User: The target is a tetratricopeptide repeat protein from Gammaproteobacteria.

Target sequence: MADVSLLSSRLAYFSSKTPQGLRYLLDHALCAQSPQVVETSLLEARRRWPSEPDAHIGLYKFYFVASRYVEAEAAVWAALRIAATNAGFSRNYRRLGPDSADWSRRDGAERLYLFSLKAMGVIRLRRAKVADARRVLEKLLELDPFDEIGGAAFLRIAQSFDEDTF

Starting minibinder sequence: MEELKRIAARYGIKDVDGYKGLIEQYNAIMSSGDEFAEPMAQLAVDAMVYEFVKQAKKNGYNDVDKAALKAELSDFLKKEYEKYIAQ

Reply: All structures and effects on binding described here are computed predictions, not laboratory measurements.

User: Would you expect the binder mutation Gln42Glu to destabilise the complex?

Reply: Yes, the complex is likely destabilised, so the starting design remains the running best. In helix 3, Gln42 only grazes target Arg126, whereas glutamate forms a salt bridge with it. However, binder Phe36 trades target Lys61 and Val65 for Phe64 and Phe115, and binder Gln25 loses target Ile157. These shifts may outweigh the new charge pair.

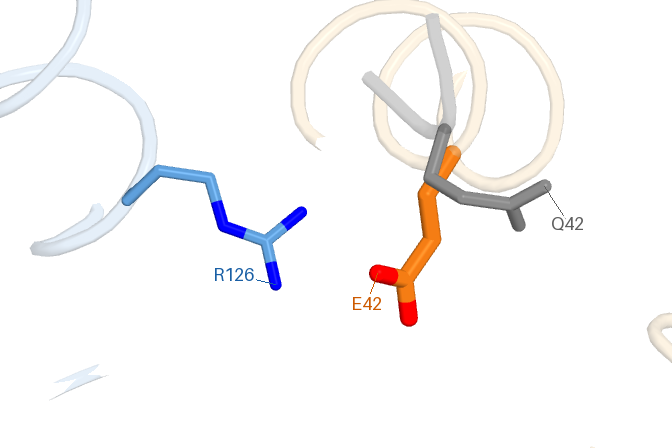
Gln42Glu beside target Arg126, with the old side chain gray, the new one orange and target residues blue. The close-ups each come from a single predicted structure, whose polar contacts are dashed; the description keeps to bonds found in a majority of the models.

User: Give me a call on Met40Glu: keep, cut, or indifferent?

Reply: Keep; predicted binding improves, making this the running best. Met40, in helix 3, lies against target Phe64, Val122 and Phe154. Glutamate gives up Val122 but retains the aromatic contacts and pairs with target Lys118, which may suit a greasy patch bordered by positive charge.

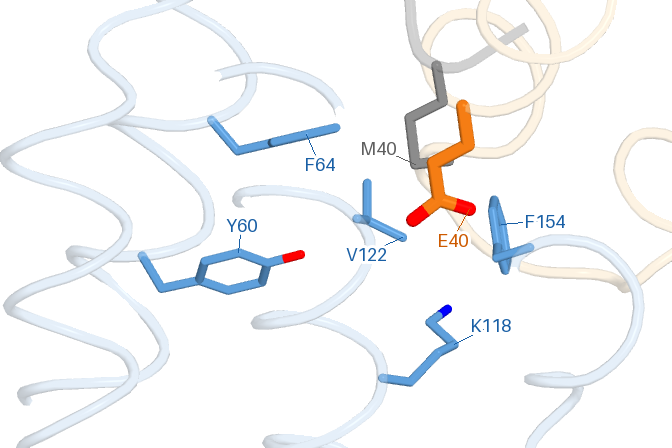
Met40Glu with target Phe64, Lys118, Val122 and Phe154.

User: If you tried Gln25Met with Glu35Arg, what outcome would you anticipate?

Reply: A large predicted decline, so neither carries forward. In helix 2, methionine touches the same target residues as glutamine. In the binder's loop, Glu35 has a salt bridge to target Lys61, which arginine exchanges for a hydrogen bond to target Ser9. The charge reversal is a plausible culprit, though this round doesn't isolate it.

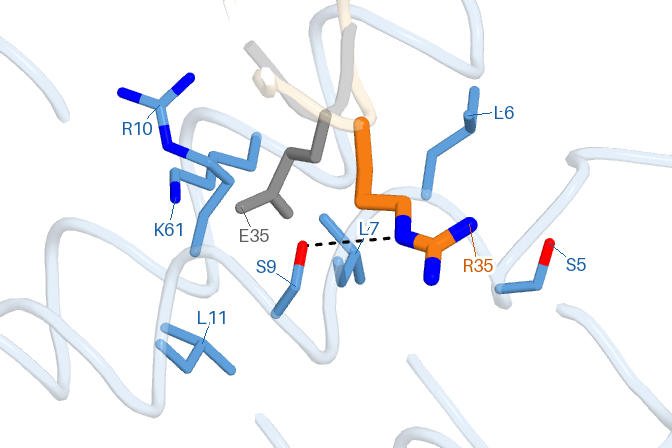
Glu35Arg with target Ser9, Arg10 and Lys61.

User: Would you expect Gly18Pro with Pro39Leu to destabilise the complex?

Reply: No, the complex is likely stabilised, and both join the running best. Position 18, in helix 2, has no lasting target contact before or after. In helix 3, Pro39 touches target Phe64, while leucine also reaches Leu6 and Val65 and makes a backbone hydrogen bond to Arg126. Wider hydrophobic coverage could help, as could stiffening by Pro18; their contributions can't be separated.

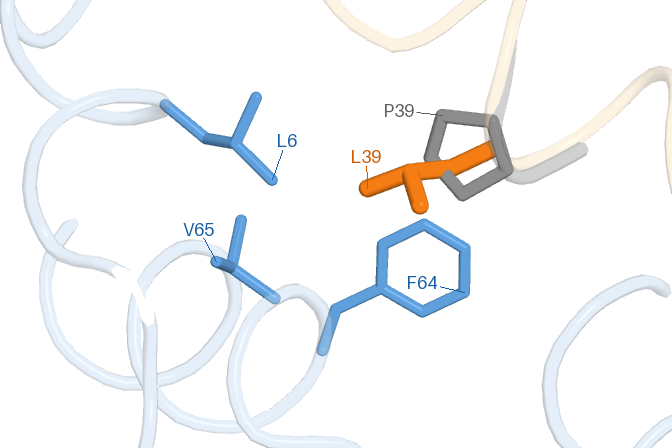
Pro39Leu with target Leu6, Phe64 and Val65.

User: Give me a call on Gln25Ala: keep, cut, or indifferent?

Reply: Keep; modelled binding improves, and this becomes the running best. Glutamine spans target Ala153, Arg156 and Ile157, while alanine touches only Ala153. Binder Leu22 now meets Arg156 and Ile157, and binder Pro18 hydrogen-bonds to Arg156 through its backbone. The smaller side chain seems to let helix 2 settle against the target.

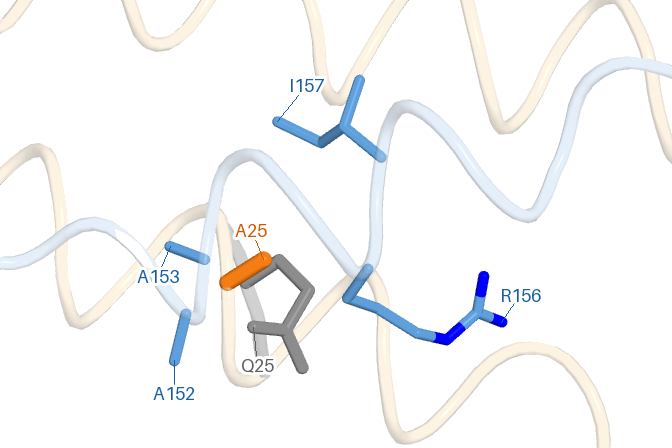
Gln25Ala with target Ala153, Arg156 and Ile157.

User: If you tried Ala25Leu, what would you anticipate for binding?

Reply: A predicted decline, so alanine stays. Leucine adds contact with target Arg156, but the contacts just gained by binder Pro18 and Leu22 disappear. Bulk here probably holds the neighbouring stretch of helix away.

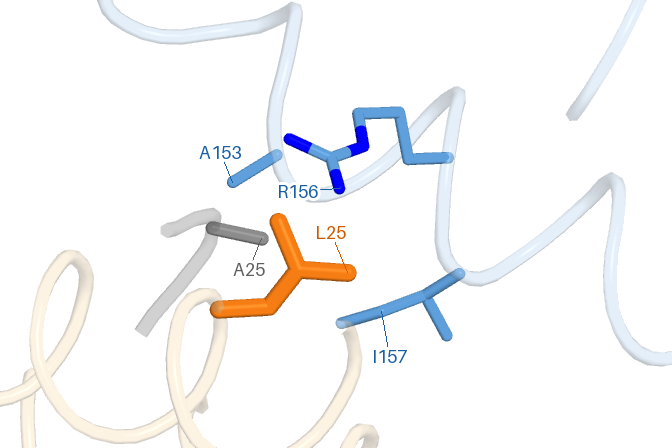
Ala25Leu with target Ala153, Arg156 and Ile157.

User: Would you expect Glu40Gln to destabilise the complex?

Reply: No, complex stability likely stays about the same, and Glu40 remains. Both side chains rest against target Phe64 and Phe154. Glu40's earlier salt bridge to target Lys118 is already absent in the running best, so its charge appears dispensable here.

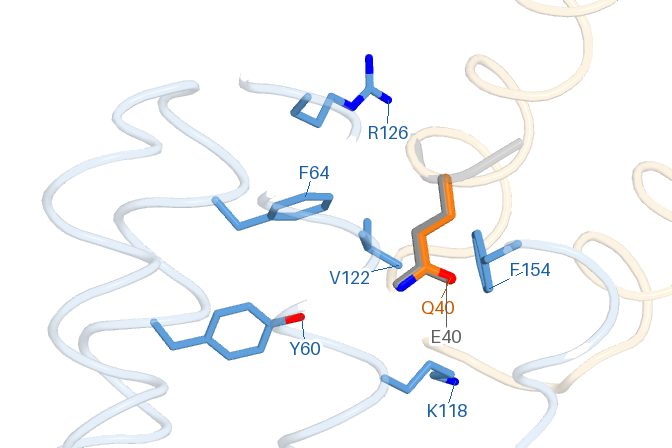
Glu40Gln with target Phe64, Lys118 and Phe154.

User: Your call on Ile29Val: keep, cut, or indifferent?

Reply: Indifferent; predicted binding is flat, and the running best retains Ile29. This helix 2 residue touches target Ala153 and Phe154. The shorter valine keeps only Phe154, while binder Ala25 picks up target Ile157, perhaps compensating.

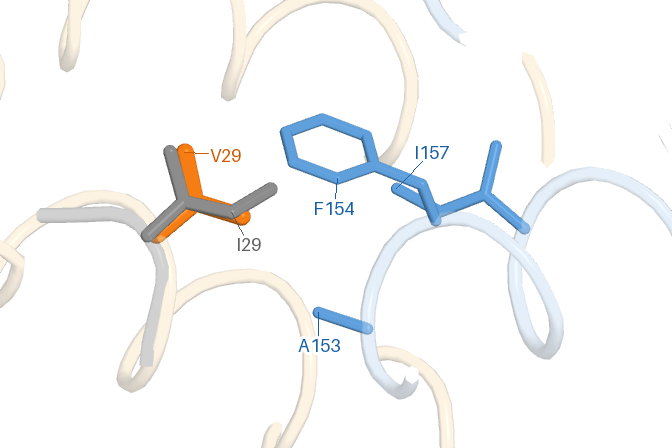
Ile29Val with target Ala153, Phe154 and Ile157.

User: What outcome would you anticipate from Ile29Met?

Reply: A decline in computed binding, so it is dropped. Methionine keeps isoleucine's partners and adds target Ile157, but binder Tyr50 no longer rests against target Asp162. The contacts don't clearly explain the result; a compact, branched side chain may fit better than a long, flexible one.

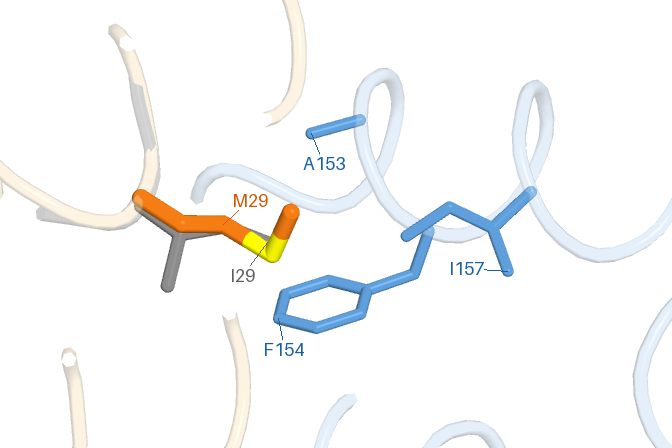
Ile29Met with target Ala153, Phe154 and Ile157.

User: Would you expect Leu43Gly with Ala44Leu to destabilise the complex?

Reply: Yes, it is likely destabilised severely, and neither is kept. In helix 3 of the running best, Leu43 nestles among target Leu125, Arg126, Phe154 and Ile157, with Ala44 also against Ile157. The variant can't be placed reliably on the target, so its contacts are unknown. Glycine removes a hydrophobic anchor and may loosen the helix, while Leu44 may crowd the interface.

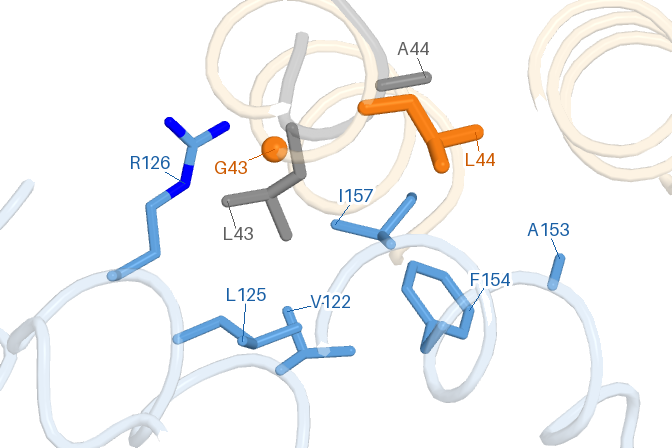
Leu43Gly and Ala44Leu laid onto the earlier design's pose, with target Leu125, Arg126, Phe154 and Ile157.

User: Give me a call on Ala44Met: keep, cut, or indifferent?

Reply: Cut; predicted binding worsens sharply. Methionine still touches target Ile157, but binder Leu22 loses that residue, and binder Tyr50 stops leaning on target Asp162. There seems to be room for only a small side chain at position 44.

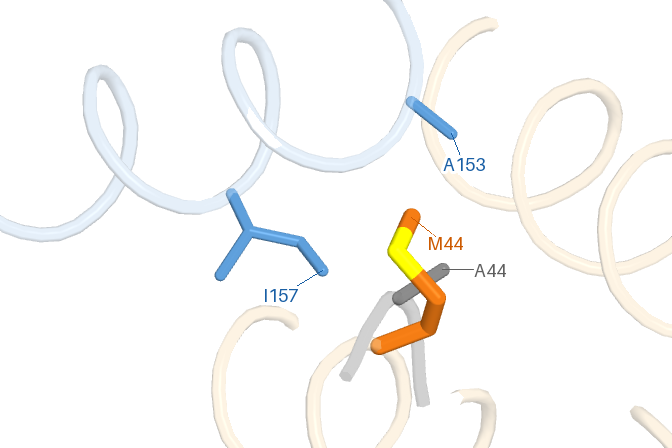
Ala44Met with target Ala153 and Ile157.

User: If you tried Leu43Lys with Tyr50Phe, what would you anticipate?

Reply: A predicted decline, leaving the running best unchanged. Lysine keeps target Leu125 and Ile157 and gains Phe161, but loses Arg126 and Phe154. Further along helix 3, Phe50 stays against target Ser160 and Phe161 but lacks the hydroxyl for tyrosine's hydrogen bond to Asp162. Binder Lys54 also loses its salt bridge to Asp162. Either a charge in a greasy site or the lost polar links could be responsible.

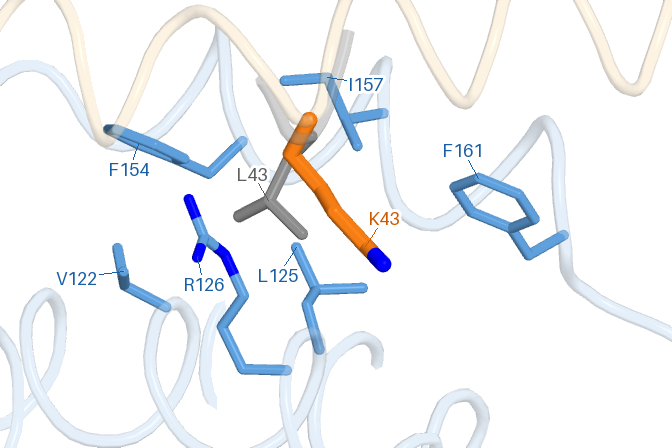
Leu43Lys with target Leu125, Arg126, Phe154, Ile157 and Phe161.

User: Would you expect Ala25Ser to destabilise the complex?

Reply: No, stability likely stays about the same, so Ala25 remains. Serine adds hydrogen bonds to target Arg156 and the backbone of Ala153, and touches Ile157. Arg156 gains a bond to binder Gly21's backbone but loses binder Pro18 and Leu22, so the changes may roughly cancel.

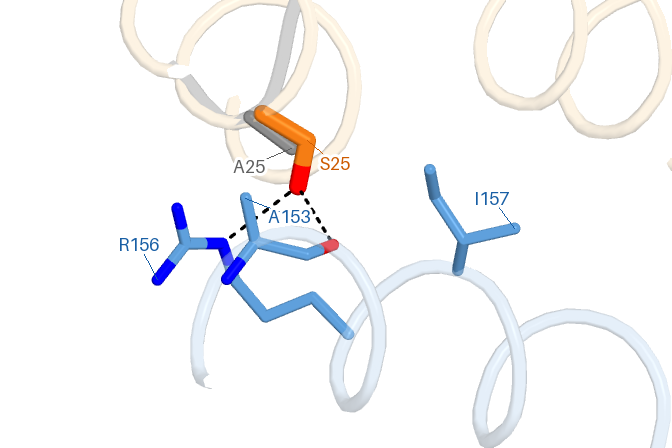
Ala25Ser with target Ala153, Arg156 and Ile157.

User: Your call on Leu22Arg with Gln42Glu: keep, cut, or indifferent?

Reply: Cut both; modelled binding worsens greatly. In helix 2, Leu22 lies against target Arg156 and Ile157, whereas arginine instead hydrogen-bonds to Ser160. Glu42 again pairs with target Arg126, and binder Pro18 loses its bond to Arg156. Replacing a hydrophobic contact with positive charge near Arg156 looks costly, but Gln42Glu is unfavourable alone in the starting design, so the blame may be shared.

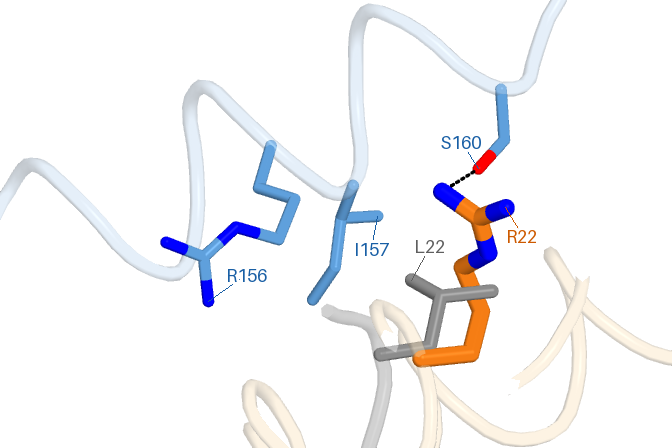
Leu22Arg with target Arg156, Ile157 and Ser160.

User: If you tried Ala28Arg with Asp34Glu, what would you anticipate?

Reply: Essentially no change in predicted binding, so neither is adopted. In helix 2, Ala28 just brushes target Ala153; arginine makes fuller contact and hydrogen-bonds to the backbone of target Asp147. At loop position 34, either acid pairs with target Lys118. The cost of ordering a flexible arginine might offset its new bond.

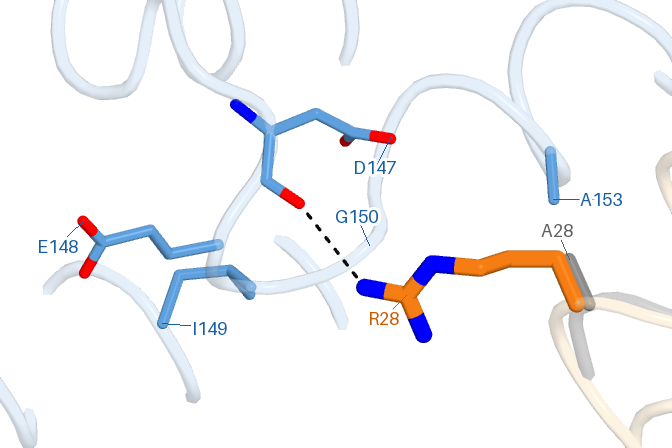
Ala28Arg with target Asp147 and Ala153.

User: Which design is best overall?

Reply: The one carrying Gly18Pro, Gln25Ala, Pro39Leu and Met40Glu. It is predicted to bind far better than the start, with a confidently modelled interface.

Final sequence: MEELKRIAARYGIKDVDPYKGLIEAYNAIMSSGDEFAELEAQLAVDAMVYEFVKQAKKNGYNDVDKAALKAELSDFLKKEYEKYIAQ

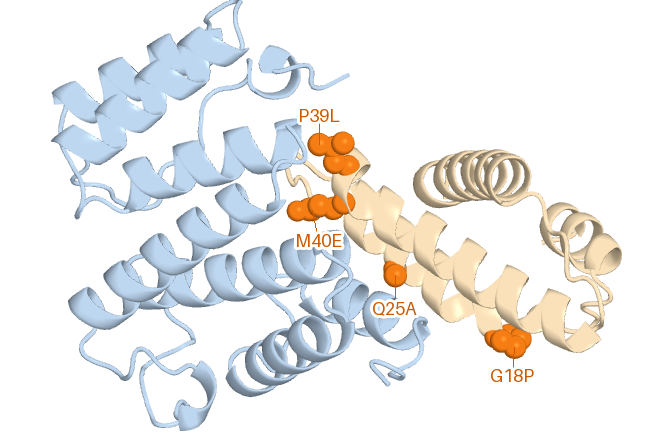
The final complex, with the target pale blue, the binder pale orange and side chains that differ from the start as orange spheres.

User: What does this target want from a binder?

Reply: The predictions favour hydrophobic coverage of target Phe64, Leu125, Phe154, Ile157 and Phe161. Binder helix 3 supplies most of it through Leu39, Leu43, Ala44, Ala47 and Tyr50, with glutamate or glutamine serving about equally at 40. Helix 2 does best with leucine at 22, a small alanine or serine at 25, and a branched isoleucine or valine at 29. In the binder's loop, Phe36 covers target Lys61, Phe64 and Val65.

Complementary charges surround this core: binder Asp34, Glu35, Asp46 and Glu51 pair with target Lys118, Lys61, Arg126 and Arg156 respectively, while binder Tyr50 and Lys54 hold target Asp162.

The predictions disfavour bulk at binder positions 25 and 44, methionine at 29 and glutamate at 42. On the less direct evidence of paired mutations, they also discourage glycine or lysine at 43, arginine at 22 or 35, and removing Tyr50's hydroxyl. An added contact or salt bridge needs weighing against what the rest of the interface gives up.